Side-chain swaps in a minibinder against a DUF2007 protein

The target is a DUF2007 domain-containing protein from an Armatimonadota bacterium, and the sequence used may be just one domain of it. Its site combines strand residues with loops bearing nonpolar side chains, bordered by charged groups. The binder has 92 residues. All structures and binding outcomes here come from computational prediction, not from measurement.

Target sequence: MDMRWYILGERERQRIGQFVAVAAAYDDMTATLVRDHLLQNGIDAAFPPVFTLYWSKPTRIWVHADDEAEALRLLEELRARWVSN

Starting binder: NKPRYTVTGDPEFWRAVYREYLPIVERVLRENRGNPAAVRAIRETLRQIRETFRRIEREEKKKNPDEAKIKRESARLAALFARLAALVIAAQ

Predicted complex (target, then binder):
Amino acid sequence: MDMRWYILGERERQRIGQFVAVAAAYDDMTATLVRDHLLQNGIDAAFPPVFTLYWSKPTRIWVHADDEAEALRLLEELRARWVSN
Amino acid sequence: NKPRYTVTGDPEFWRAVYREYLPIVERVLRENRGNPAAVRAIRETLRQIRETFRRIEREEKKKNPDEAKIKRESARLAALFARLAALVIAAQ
């Protein structure tokens, strides 16, 4: 877990009401970057503020369930750019 | 390009956040029984969060709910949860 964020696998994508968690991040700055990538591409996303010590529990980034597939595609693109830089 | 759906302006998102946060906040309150200033600040912030949820609920029950007001109150929730998180981190 050297990356500051990761895409949630199918079994990790918790659902609450009409929202689904698609990614997790270990600090607010990283969560903001991931959310902003989704927003720049037309998908609103939100995360609760990180409220535990950095290494104990990441925050989850949530989108509307109807945006799940496109959000995951965009996150894969972001991850690819992150690694190649 | 405008999103098809909103997350941060939807009170159901913040209700879910509240349910997830509350057990952790309650643990932090128990661990800080000897620090009354921290306990008071956290409890006051929780009170304000609950009051904001009540205002949203009252508006939602109207015949013609004001969506702009609900969105503004949801933005207030975002700020209150940010304050709660800061207080909880400081207390750990």

At the start, the binder's N-terminal loop runs along the target's Asp44 and His64. Helix 1 meets the target's Phe19, Pro48 and Trp62, and helix 3 meets its Phe51. Each variant is compared with the parent sequence, meaning the best design so far. Swaps are always in the binder.

1. Q: Thr6, in the binder's N-terminal loop, hydrogen-bonds to the target's Asp44. Would the T6S variant be preferred over the parent sequence? A: No; neither is predicted to bind better. Ser6 only grazes the target's Asp44 and His64, so the threonine's hydrogen bond seems dispensable.

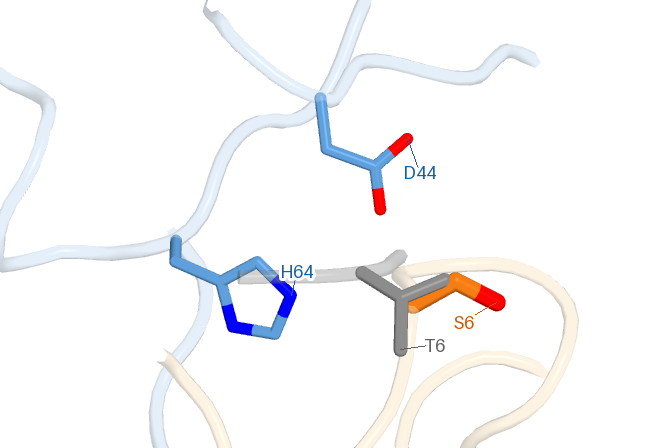
T6S beside target Asp44 and His64, with the old side chain gray, the new one orange and target residues blue. Dashes in these pictures mark polar contacts in a single prediction; the description keeps to bonds found in a majority of the models.

2. Q: In binder helix 1, Phe13 packs against the target's Phe19, Ala46, Phe47 and Trp62, while Glu20 forms salt bridges with its Lys57 and Arg60. Would F13M with E20K help or hurt the interaction? A: Hurt, badly, in the prediction. No reliable binding arrangement emerges. Losing a well-packed ring or placing lysine near positive charges could each be responsible.

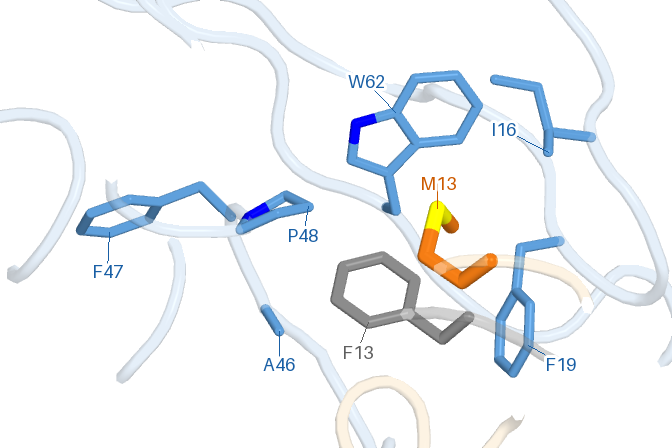
F13M with target Phe19, Ala46, Phe47 and Trp62.

3. Q: Val88, in binder helix 3, brushes the target's Phe51. Is the V88Y variant a tighter or a looser binder? A: Neither; predicted affinity about matches the parent's. Tyr88 packs against Phe51, but the binder's Ile89 loses that contact, so one interaction may simply replace another.

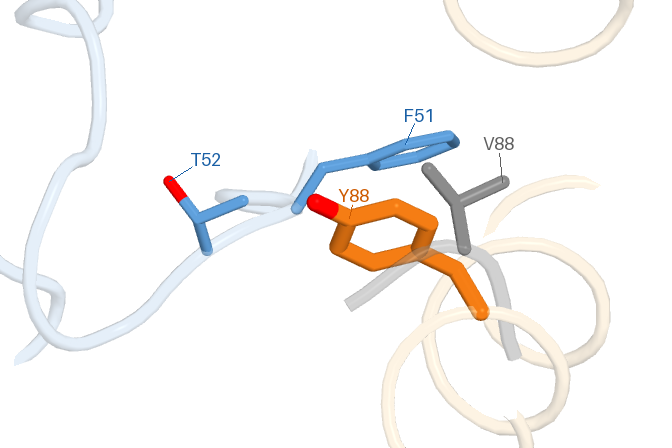
V88Y with target Phe51 and Thr52.

4. Q: The binder's Glu20 pairs with the target's Lys57 and Arg60. Would you expect E20L to help engagement? A: No, modelled engagement seems unaffected. Leu20 makes no lasting target contact. The salt bridges apparently add little, as is common for pairs exposed to water.

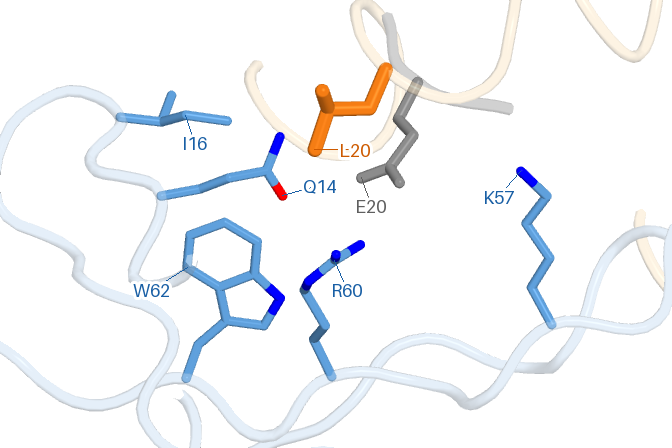
E20L with target Lys57, Arg60 and Trp62.

5. Q: The binder's loop residue Tyr5 lies against the target's His64 and Asp66, hydrogen-bonding to the latter, and Phe13 sits among the target's aromatic rings. Consider Y5F with F13H. Does the pair raise, lower or preserve binding? A: It lowers predicted binding sharply, leaving no trustworthy placement. Polar histidine may suit that nonpolar patch poorly, but the loss of Tyr5's hydroxyl cannot be separated from it.

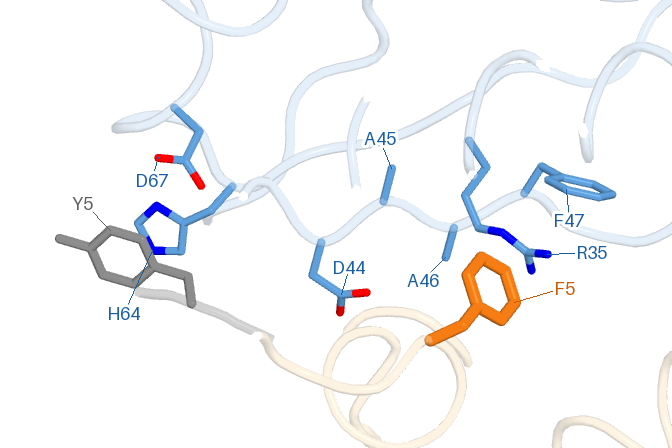
Y5F, with the variant laid onto the earlier design's pose, near target Asp44, His64 and Asp67.

6. Q: In binder helix 3, Ala85 touches the target's Pro49 and Phe51, and Ile89 touches Phe51. Might A85Q with I89L make a weaker binder? A: Not weaker, just about equivalent in the model. Gln85 keeps alanine's contacts and hydrogen-bonds to the backbone of the target's Val50, while Leu89 loses steady contact. Gain and loss may cancel.

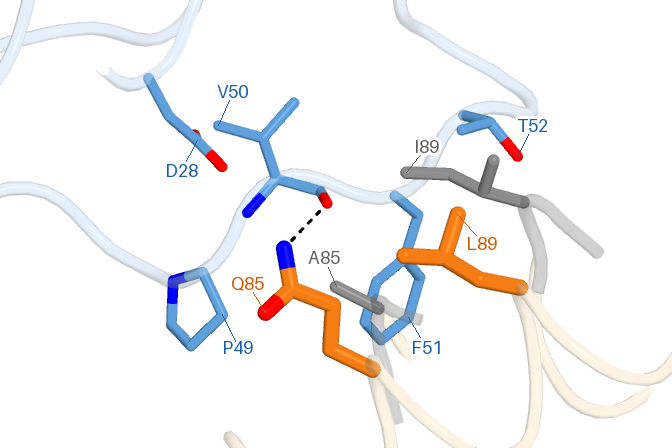
A85Q and I89L with target Pro49, Val50 and Phe51.

7. Q: The binder's loop residue Asp10 hydrogen-bonds to the target's Gln18 and touches its Phe19. Arg19, in binder helix 1, grazes the target's Ile16. Would D10Y with R19W be preferred over the parent? A: No, the parent is predicted to bind better. Tyr10 lies against the target's Gln18, Phe19 and His64 without the hydrogen bond, and Trp19 finds no stable partner. Either bulky ring could carry the cost.

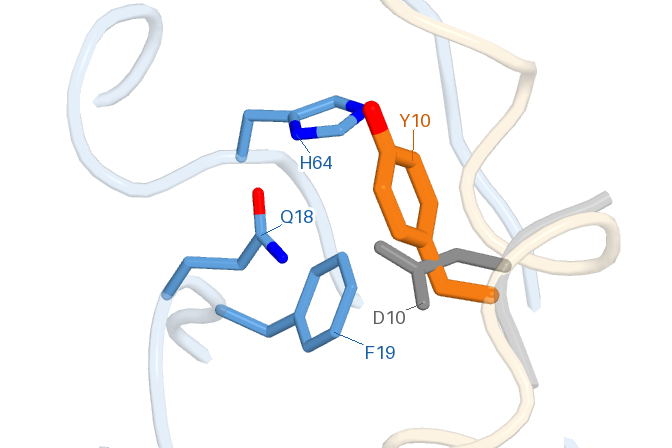
D10Y with target Gln18, Phe19 and His64.

8. Q: The binder's Ala85 rests against the target's Pro49 and Phe51. Would A85E help or hurt? A: Hurt, by the prediction. Glu85 keeps both contacts and, like glutamine, hydrogen-bonds to the target's Val50 backbone. Holding a charge against this nonpolar loop probably costs more than the bond returns.

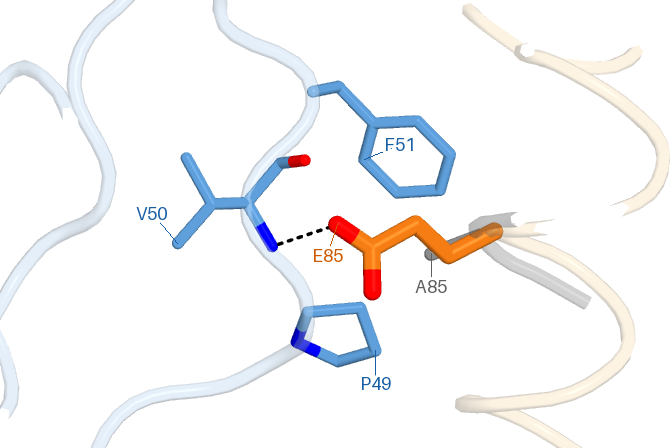
A85E with target Pro49, Val50 and Phe51.

9. Q: Tyr21, in binder helix 1, packs against the target's Pro48 and Phe51 and hydrogen-bonds to its Pro49 backbone. Is the Y21K variant tighter or looser? A: Tighter, as modelled, and it becomes the parent sequence. Lys21 keeps both packing contacts without the hydrogen bond, and the binder's Ile89 reaches the target's Thr52. A slimmer, flexible chain may let the target loop settle closer while keeping its own charge in water.

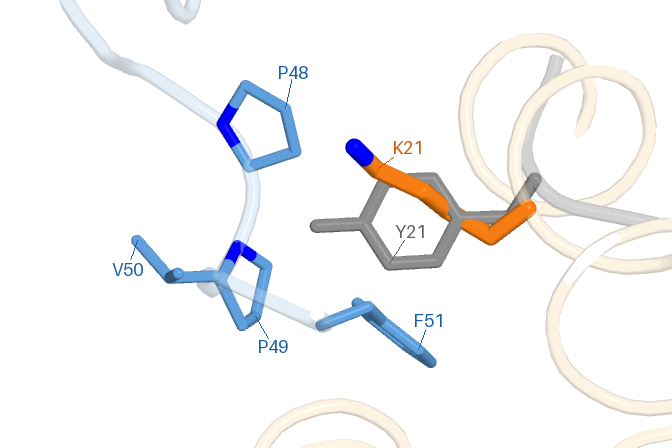
Y21K with target Pro48, Pro49, Val50 and Phe51.

10. Q: Leu29, in binder helix 1, has no regular contact with the target. Would you expect L29M to help? A: No, predicted engagement is essentially unchanged. Met29 also stays clear of the target, and a similar nonpolar side chain presumably serves the helix equally well.

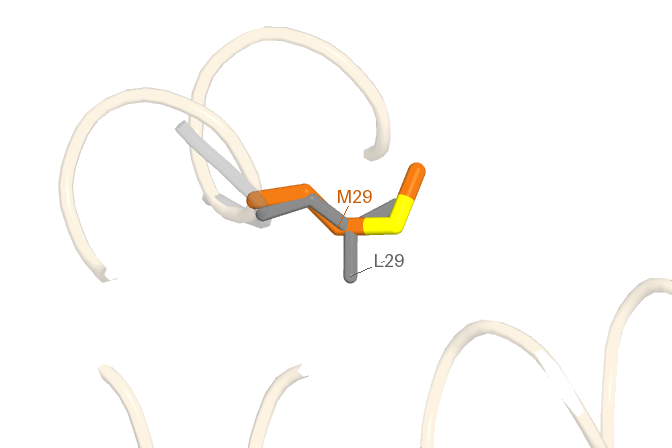
L29M, with no target residue close enough to draw.

11. Q: Glu12, in binder helix 1, skims the target's Phe19, and the binder's terminal Gln92 hydrogen-bonds to the target's Phe51 backbone. Consider E12R with Q92Y. Does the pair raise, lower or preserve binding? A: It lowers computed binding greatly. Arg12 only brushes the target's Gln18, Tyr92 trades the hydrogen bond for contact with its Thr52, and the binder's Phe13 loses the target's Phe19. Both ends of the interface change, so neither swap can be singled out.

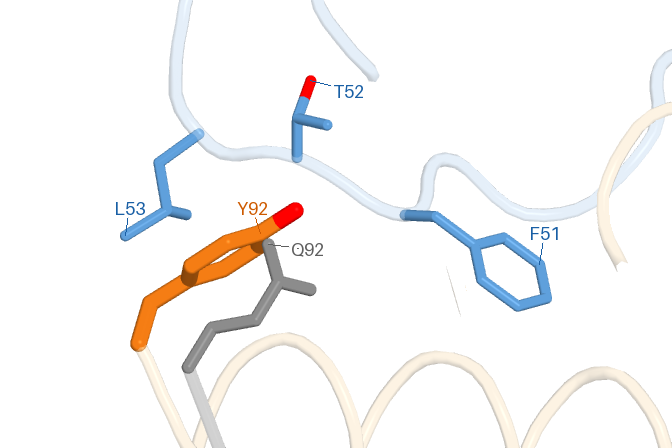
Q92Y with target Phe51, Thr52 and Leu53.

12. Q: The binder's Ile89 now lies against the target's Val50, Phe51, Thr52 and Leu53. Might I89T make a weaker binder? A: Not weaker, just equivalent in the prediction. The smaller, more polar Thr89 keeps only Leu53, suggesting that broad packing here is optional.

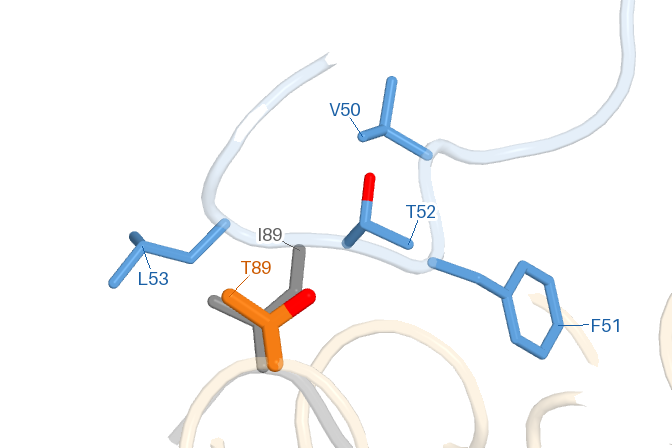
I89T with target Val50, Phe51, Thr52 and Leu53.

13. Q: The binder's loop residue Arg4 has no steady target contact in this parent, and Ala85 touches the target's Pro49 and Phe51. Would R4E with A85H be preferred? A: No, the parent is predicted to bind far better. His85 keeps alanine's contacts and bonds to the target's Val50 backbone, but the binder's Phe13 loses the target's Phe19. Glu4 finds no partner. Repulsion from the target's Asp67, once paired with Arg4, or crowding by histidine could contribute.

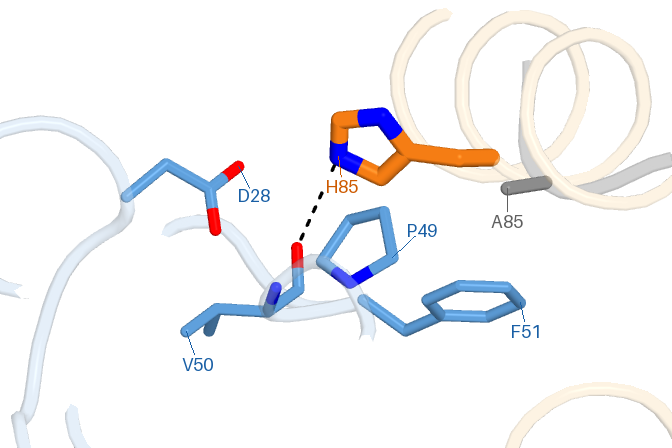
A85H with target Asp28, Pro49, Val50 and Phe51.

14. Q: The binder's Glu20 now only skims the target's Pro48. Would E20P help or hurt? A: Hurt, in the model. Pro20 has no lasting target contact, and the binder's Lys21 and Ile89 lose some of theirs on the target's Pro48 to Thr52 stretch. Since leucine is tolerated here, proline's tendency to distort a helix is the likely cause.

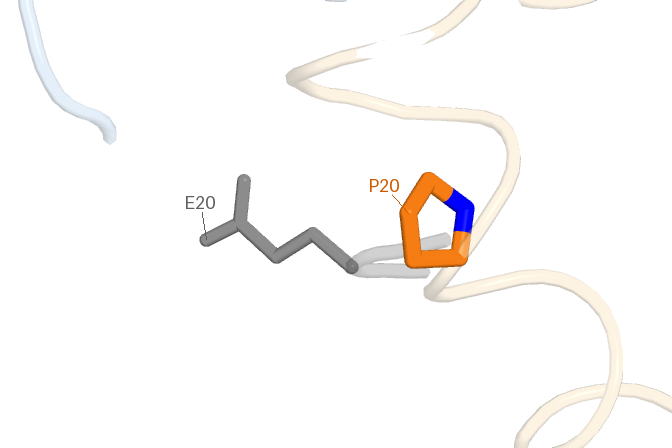
E20P, with the old binder laid onto the new pose and no target residue close enough to draw.

15. Q: The binder's Thr6 rests against the target's Asp44, and Ala16, in helix 1, touches the target's Ile16. Is the variant with T6S and A16Y tighter or looser? A: Tighter, by prediction, and both swaps enter the parent sequence. Ser6 makes only glancing contacts, while Tyr16 spans the target's Ile16 and Trp62. Extra aromatic packing is a plausible reason, as T6S alone was neutral in an earlier parent, but A16Y is not tested alone.

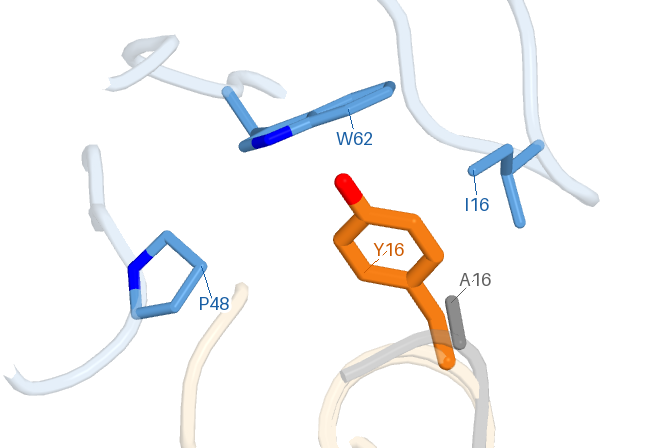
A16Y with target Ile16, Pro48 and Trp62.

16. Q: The binder's Tyr5 lies against the target's His64, Asp66 and Asp67 and hydrogen-bonds to Asp66. Would you expect Y5R to help? A: Yes, it is predicted to help, and it joins the parent sequence. Arg5 only brushes the target's Gln18, Phe19 and His64, while the binder's Arg4 now packs against His64. The loop may be settling differently near the acidic residues, but Arg5's own contacts do not explain the gain.

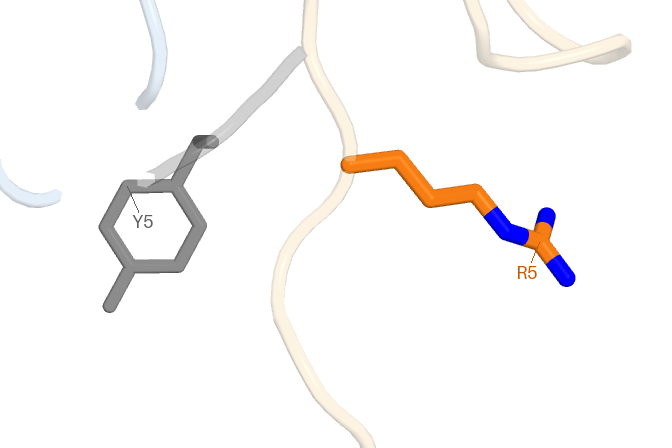
Y5R, with the old binder laid onto the new pose and no target residue close enough to draw.

17. Q: The binder's Asp10 now packs against only the target's Phe19. Consider D10E. Does it raise, lower or preserve binding? A: It lowers predicted binding. Glu10 adds a hydrogen bond to the target's Gln18, but the binder's Val7 and Ile24 lose the target's Trp62 and Thr52, respectively. A longer side chain may shift the binder, which would also fit the D10Y pair.

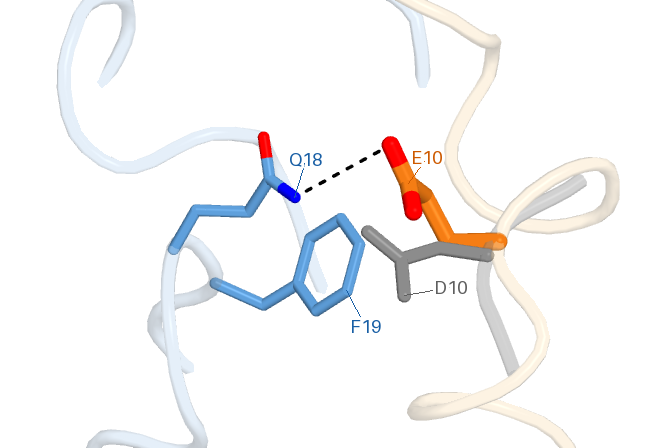
D10E with target Gln18 and Phe19.

18. Q: The binder's Arg4 now packs against and hydrogen-bonds to the target's His64 and forms a salt bridge with its Asp67. The binder's Ala85 touches the target's Phe51. Might R4L with A85L make a weaker binder? A: Yes, a much weaker one, as computed. Leu4 merely grazes the target's Gly42, while Leu85 contacts its Pro49 and Phe51. Lost polar anchoring, added bulk or both may be responsible.

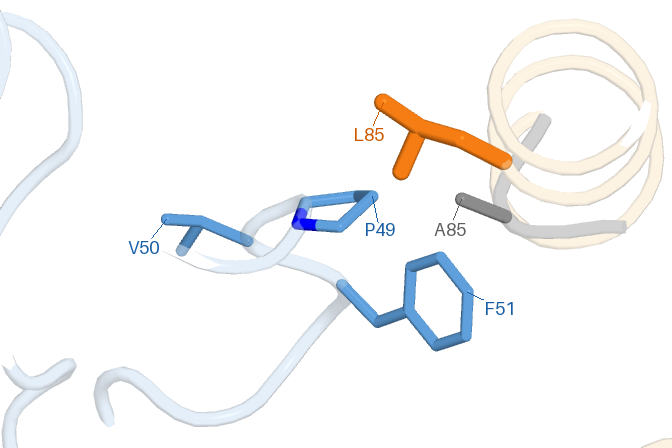
A85L with target Pro49, Val50 and Phe51.

The best design is variant 16, which carries Y5R, T6S, A16Y and Y21K. It is predicted to bind far better than the starting binder, with a confidently modelled interface.

Final binder: NKPRRSVTGDPEFWRYVYREKLPIVERVLRENRGNPAAVRAIRETLRQIRETFRRIEREEKKKNPDEAKIKRESARLAALFARLAALVIAAQ

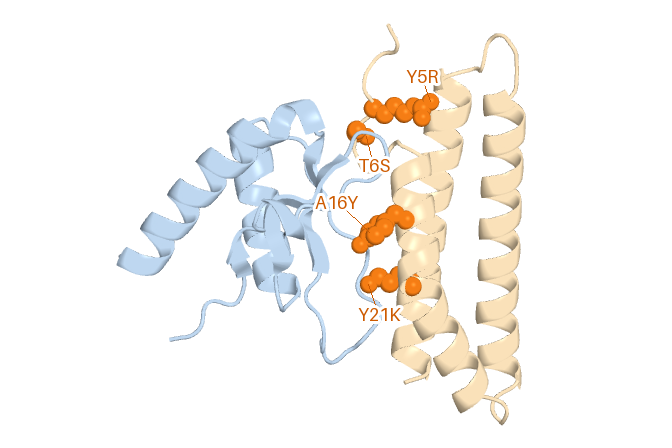
The final complex, with the target pale blue, the binder pale orange and the side chains that differ from the start as orange spheres.

For this target, the predictions favor nonpolar packing on two patches. On the first, the binder's Val7, Phe13 and Tyr16 gather around the target's Trp62, with Val17 against its Pro48. Aromatic rings seem to suit positions 13 and 16, though the evidence comes from paired swaps. On the second, the binder's Lys21, Ile24, Val25, Leu84, Ala85, Val88 and Ile89 surround the target's Phe51. Lysine is favored over tyrosine at 21 and alanine is a safe choice at 85, while 88 and 89 tolerate some change.

At the edges, the models favor arginines at binder positions 4 and 5, with Arg4 reaching the target's His64 and Asp67, and a short aspartate at 10. They retain backbone contacts as well, from the binder's Val7 to the target's Asp44 and from Gln92 to its Phe51. They disfavor glutamate at 10 or 85 and proline at 20, and every pair that replaces Arg4, Phe13 or Gln92 fares much worse. An added hydrogen bond alone is no promise of better predicted binding.